Fitting a nanobody to an exposed strand surface on CcdB

This site on the toxin CcdB from Sphingomonas posed a mixed chemical problem. Its strands and loops presented backbone groups, hydrophobic side chains and acidic residues close together, so a binder had to cover nonpolar surface while replacing the hydrogen bonds that polar groups made with water.

Target: MARFDVYPAPEGGYWLDCQSNLLSDLNSRFIVPLRLYADIPGGDRRLNPVFAIHGIEYVMQTHLAAAISVKLLSEPIVSLVEHEYRIGSAIDILTGSY

Starting nanobody: EVQLVESGGGLVQPGGSLRLSCAASGFTFRHYAMSWVRQAPGKGLEWIGRIRSWGDTKYNPSLESLVTISRDNSKNTLYLQMNSLRAEDTATYYCARDSSTGAVDDGIEGLGVWGQGTTVTVSS

The predicted pose of the binder on its target:
């Protein structure tokens, strides 16, 4: 369990962990959903960037971020750590820290 | 089984135009970025461009004025329109499916599934 790990979501798509690794002792993670582009066309690509997961393109739903209990997080399937700056920029837009 | 089948290649005169098709099967086409790549006789692979699942395109700058990539997600088909063809455009043309995680690259490294190719010959 680390920042930028990607988990299967029960509702379909994925959950992206955006919580600092310095806060790994908390019982929850700051999660942003990743959903198929076909389900949510349009939007601001700065706030809602697109990432491939094994070739399939998903939209980061930054404005739908939520706290998720660590008990609900299964095994991560991949990490998006290589894209930390793009993910961080989206969160900064949401929070006004850009 | 995942398959990509190119068609529409053949002989064309210089200055002519040609549209290539790539039929996709065995996967959910509308969810993937797709690319066109070519290989001239005796040369390496040259990335032509890619199209995202929603239709956004990016091209090799050296080819941008000559080509247009499009897709029809309802027909699981990728297209390459080529105009003002020259002898140096003689090549085998491949469609390929992105398999990367993260950003879809401007190149061939993230392409995990390839078609057999279709040959285009530009000759008088």
């Amino acid at each position: 369990m680390a920042r930028f790990d990607v988990y299967p979501a029960p509702e379909g798509g994925y959950w992206l962990d955006c919580q600092s690794n310095l806060l790994s002792d908390l019982n929850s993670r700051f999660i942003v959903p990743l959903r198929l582009y076909a389900d949510i066309p349009g939007g601001d690509r700065r706030l809602n960037p697109v990432f491939a997961i094994h070739g399939i393109e998903y939209v980061m739903q930054t404005h739908l971020a939520a706290a998720i209990s660590v008990k609900l997080l299964s095994e991560p399937i991949v990490s998006l750590v290589e894209h930390e700056y793009r993910i961080g920029s989206a969160i900064d837009i949401l929070t006004g820290s850009y | 089984e995942v398959q990509l089948v190119e068609s529409g290649g053949g002989l064309v005169q210089p200055g002519g135009s040609l549209r290539l098709s790539c039929a996709a099967s065995g996967f959910t086409f509308r969810h993937y970025a797709m690319s066109w790549v070519r290989q001239a006789p005796g040369k390496g692979l040259e990335w032509i461009g890619r199209i995202r699942s929603w239709g956004d395109t990016k091209y090799n700058p050296s080819l941008e004025s000559l080509v247009t990539i499009s897709r029809d997600n309802s027909k699981n088909t990728l297209y390459l329109q080529m105009n003002s063809l020259r002898a140096e455009d003689t090549a085998t043309y491949y469609c390929a499916r992105d398999s990367s995680t993260g950003a879809v690259d401007d190149g061939i490294e993230g392409l995990g599934v390839w078609g057999q190719g279709t040959t285009v010959t530009v000759s008088s």

All structures here, and all gains or losses in stability, were computed rather than measured. Numbering runs sequentially along each chain, not by an antibody scheme.

At the start, the nanobody's CDR1 lay against target Leu36 and Gly55 to Glu57, CDR2 gathered around target Glu57, and CDR3 followed target Ala52 to Gly55. Each mutant was made from and compared with the reference, meaning the best design so far.

1. Arg52→Tyr with Gly102→Ala was predicted to destabilize the complex. Binder Arg52 had formed a salt bridge with target Glu57, which tyrosine cannot do, and binder Gly102 had shared a backbone hydrogen bond with target Ala52. The mutant could not be placed reliably, so its own contacts were unknown.

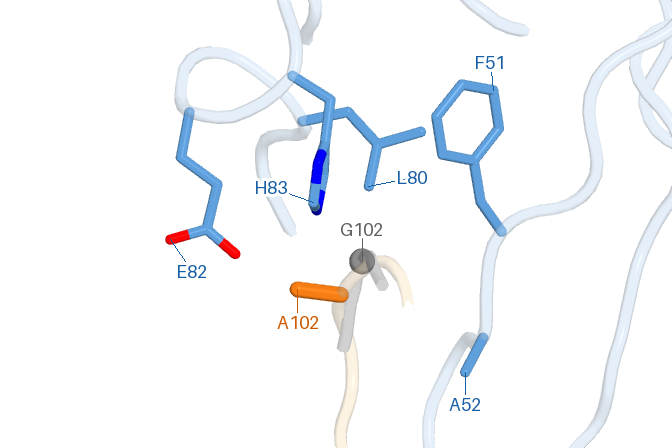
Gly102→Ala near target Phe51, Ala52 and His83, with the old residue gray, the new one orange and target residues blue. Throughout, dashed lines are the polar contacts of just the one model drawn; only those that persist from model to model count as bonds in the text.

2. Ser53→Glu and Thr101→His were also predicted to destabilize it. Binder Ser53 had hydrogen-bonded to target Glu57, while binder Thr101 had rested against target Ile53 and Val78. No dependable pose emerged, but repulsion between neighbouring glutamates was a plausible cost.

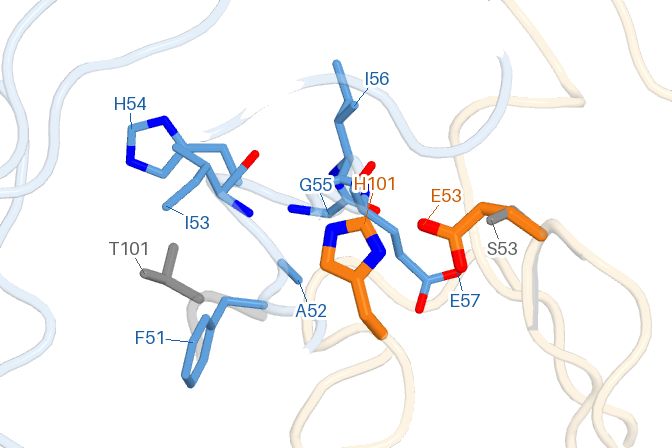
Ser53→Glu and Thr101→His overlaid on the reference pose, beside target Phe51 through Glu57.

3. For His31→Ile with Gly102→Thr, the prediction was destabilization. His31 in CDR1 had lain against target Leu36 and Ile56, a patch that might have suited isoleucine. Branched threonine may have crowded CDR3 near target Ala52, though the model was too uncertain to show this.

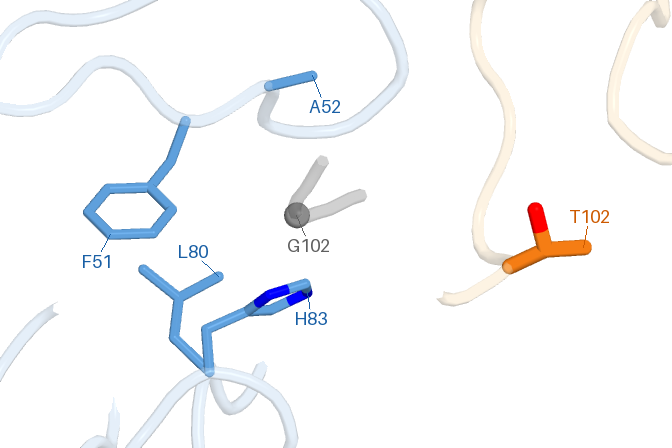
Gly102→Thr overlaid on the reference pose, near target Phe51, Ala52, Leu80 and His83.

4. Combining Ser53→Asn with Asp98→Lys was predicted to destabilize the complex. Asparagine may have been too long to reproduce serine's bonding to target Glu57. Binder Asp98 had only grazed target Ala52 and Gly55, but reversing its charge could have disturbed CDR3. The new geometry remained unresolved.

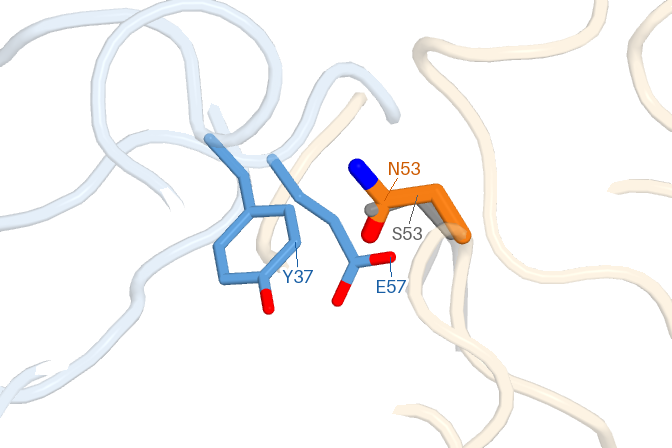
Ser53→Asn overlaid on the reference pose, with target Tyr37 and Glu57.

5. His31→Leu and Tyr32→Trp, both in CDR1, gave a predicted destabilization. Binder Tyr32 had covered target Gly55 and Ile56. Making the loop more hydrophobic was evidently not enough, and without a trustworthy pose, a poor fit of the larger ring was only a possibility.

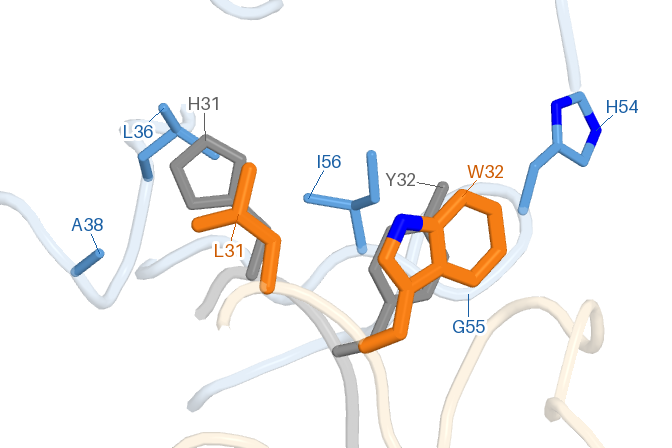
His31→Leu and Tyr32→Trp beside target Leu36, Gly55 and Ile56.

6. Tyr32→Phe with Gly102→Ala was predicted to be destabilizing. Phenylalanine kept the ring that had met target Gly55 and Ile56 but lacked the hydroxyl, while alanine added a methyl where the binder backbone had approached target Ala52. The binding mode was uncertain, and either change could have been responsible.

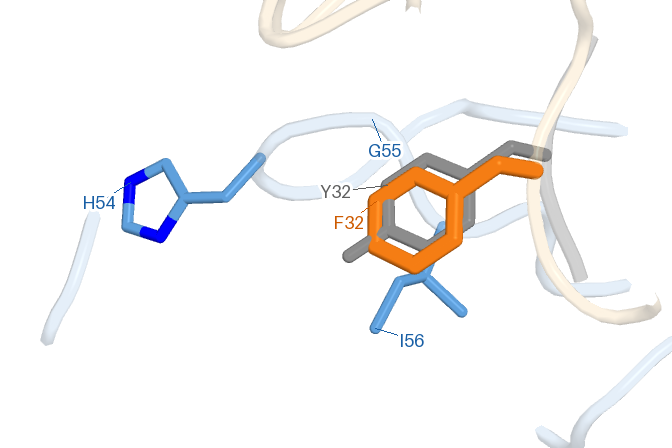
Tyr32→Phe with target His54, Gly55 and Ile56.

7. Predicted destabilization also followed Ser53→His with Thr101→Met. Both changes removed small hydroxyl residues, which had bonded to target Glu57 and the backbone of target His54, respectively. Larger replacements probably struggled to match that geometry, although no reliable structure confirmed it.

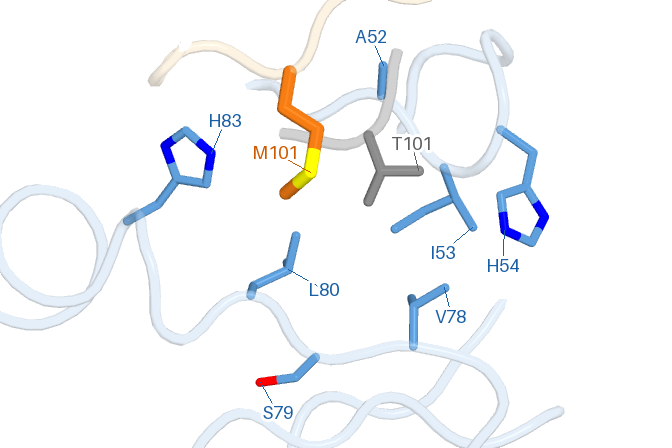
Thr101→Met overlaid on the reference pose, near target Ile53, His54 and Val78.

8. Arg52→Leu and Ser100→Asp were predicted to destabilize the complex, leaving the starting design as the reference. Binder Ser100 had paired its backbone with target Gly55. No clear pose was found, but removing a positive charge and adding a negative one plausibly disfavored the approach to target Glu57.

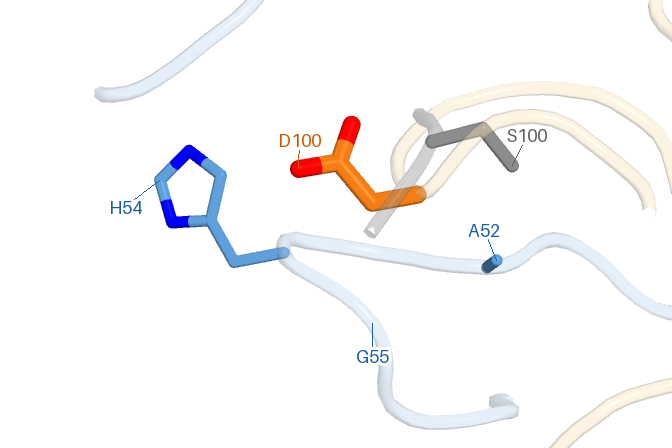
Ser100→Asp beside target Ala52, His54 and Gly55.

9. Ser99→Glu with Val104→Pro was predicted to stabilize the complex, and both changes entered the reference. These CDR3 positions only brushed the target before and after, and binder Ala103 lost its backbone hydrogen bond to target His83. The contacts did not explain the gain; proline may have stiffened the loop in a useful shape.

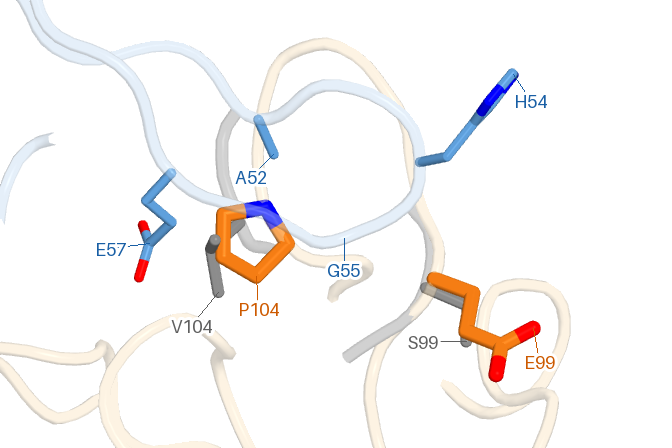
Ser99→Glu and Val104→Pro with target Ala52, His54, Gly55 and Glu57.

10. Glu99→Leu and Pro104→His were predicted to destabilize the complex strongly. Binder Leu99 gained a backbone hydrogen bond with target Gly55, while binder His104 made no lasting target contact. Exposing leucine to water or losing proline's rigidity may have outweighed the new bond.

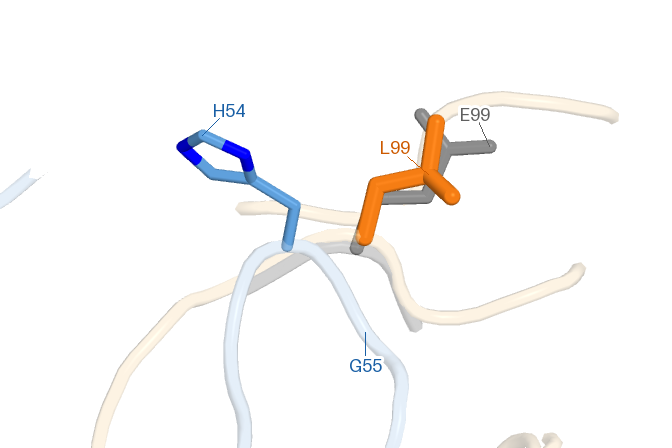
Glu99→Leu next to target His54 and Gly55.

11. Thr101→Ala with the reversion Pro104→Val produced a large predicted destabilization. Alanine lacked the hydroxyl to bond with the backbone of target His54 and offered less surface to target Ile53 and Val78. Losing proline may have added to the cost, but the mutant had no credible pose to inspect.

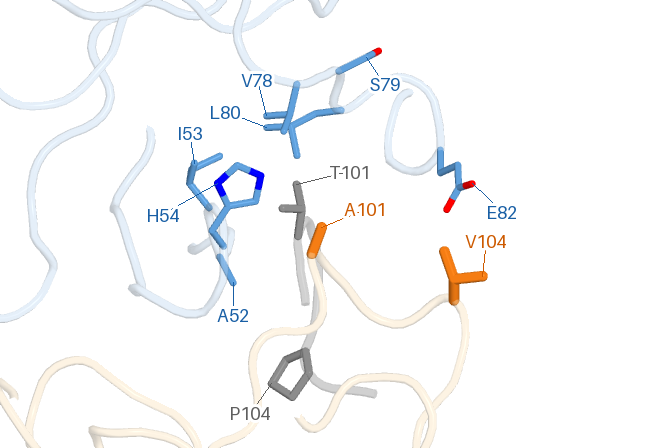
Thr101→Ala and Pro104→Val overlaid on the reference pose, near target Ile53, His54 and Val78.

12. Arg52→Tyr, now paired with Ser100→Asn, was predicted to be strongly destabilizing. The salt bridge to target Glu57 again became impossible, and asparagine may have altered the binder backbone beside target Gly55. Both explanations were inferences from the old contacts, since the new placement was uncertain.

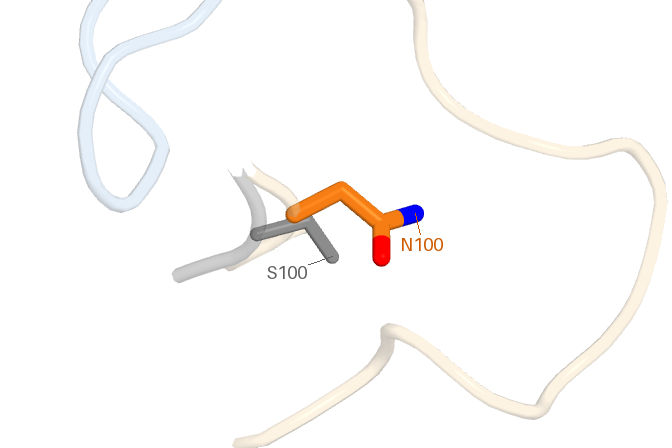
Ser100→Asn, with no target residue near enough to be drawn.

13. With His31→Leu and Arg52→Lys, the complex was predicted to be greatly destabilized. Lysine kept the charge that had faced target Glu57, but not arginine's reach or flat, hydrogen-bonding tip. Losing histidine's fit against target Leu36 and Ile56 could equally have mattered, and the model gave no firm geometry.

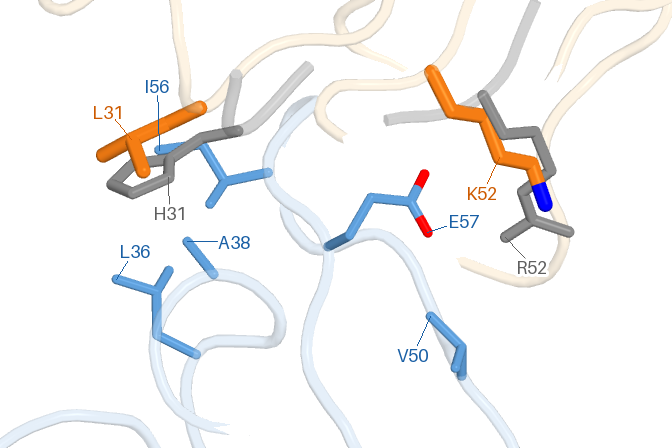
His31→Leu and Arg52→Lys with target Leu36, Val50, Ile56 and Glu57.

14. Arg52→Pro with Asp98→Ser was predicted to destabilize the complex. Binder Pro52 only skimmed target Tyr37 and Glu57, and the missing salt bridge was a likely cost. Binder Ser98 stayed marginal, near target Gly55. Binder Trp54 left target Val50, gaining contact with target Pro41 and a backbone hydrogen bond to target Tyr37, which apparently did not compensate.

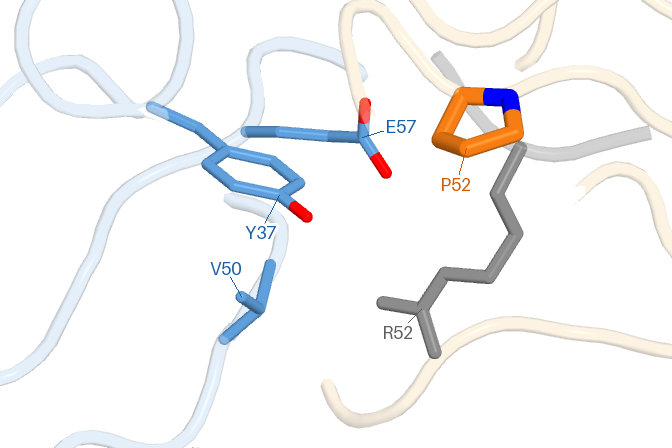
Arg52→Pro beside target Tyr37, Val50 and Glu57.

15. Trp54→Gln and Glu99→Asp were predicted to stabilize the complex strongly, and both were carried forward. Tryptophan had leaned on target Tyr37, Val50 and Glu57; glutamine hydrogen-bonded to the backbone of target Tyr37 and Ala38 and lay against Tyr37 and Pro41. Binder Asp99 gained a backbone bond with target Gly55. Elsewhere, binder Arg30 formed a salt bridge with target Asp39, binder Ser53 met target Ala38, and binder Asp56 hydrogen-bonded to target Tyr37. The slimmer amide may have let the nanobody settle against this short helix, although neither change was tested alone.

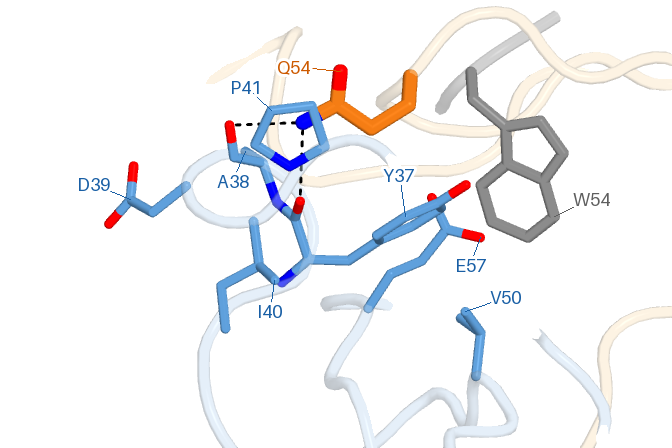
Trp54→Gln with target Tyr37 through Pro41, Val50 and Glu57.

16. For Tyr32→Ser with Gly102→Met, a large destabilization was predicted. Binder Ser32 bonded to the backbone of target Gly55 but gave up the ring's packing. Binder Met102 reached target Glu82 and His83 but lacked glycine's backbone bond to target Ala52. Although binder Ala33 gained contact with target Glu57, binder Arg30 and Ser53 lost their hold on the target helix, suggesting that the nanobody had shifted.

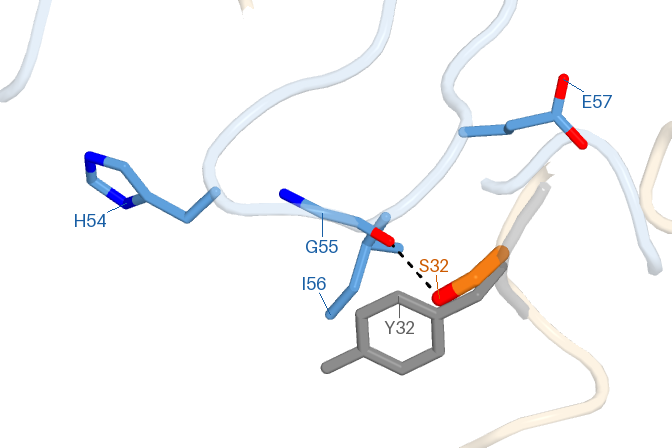
Tyr32→Ser beside target His54 through Glu57.

The best design overall was mutant 15, which carried Trp54→Gln, Ser99→Asp and Val104→Pro relative to the start. Its interface was confidently modelled, and its complex was predicted to be far more stable.

Final nanobody: EVQLVESGGGLVQPGGSLRLSCAASGFTFRHYAMSWVRQAPGKGLEWIGRIRSQGDTKYNPSLESLVTISRDNSKNTLYLQMNSLRAEDTATYYCARDDSTGAPDDGIEGLGVWGQGTTVTVSS

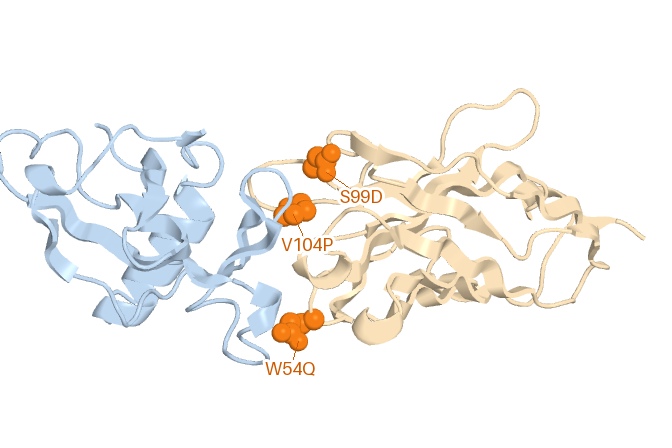
The final complex, with the target pale blue, the binder pale orange and side chains that differ from the start as orange spheres.

The predictions favored a binder that satisfied the target's exposed backbone. In CDR3, Asp99, Ser100 and Gly102 paired their main chains with target Gly55 or Ala52, while Thr101 combined a small nonpolar surface with a hydroxyl and Pro104 possibly supported the loop. In CDR1, the rings of His31 and Tyr32 covered the patch around target Leu36 and Ile56, and Arg30 complemented target Asp39.

In CDR2, they favored small, polar Ser53 beside target Glu57, with Gln54 and Asp56 hydrogen-bonding to the target helix. Binder Arg52 ended up against target Tyr37, Val50 and Glu57, close to the like charge of target Arg86, so its shape may have mattered as much as its charge. Mutants that replaced binder His31, Tyr32, Arg52 or Thr101, or enlarged Ser53 or Gly102, were consistently disfavored. Because all changes came in pairs, these were patterns to avoid, with no single residue proven essential.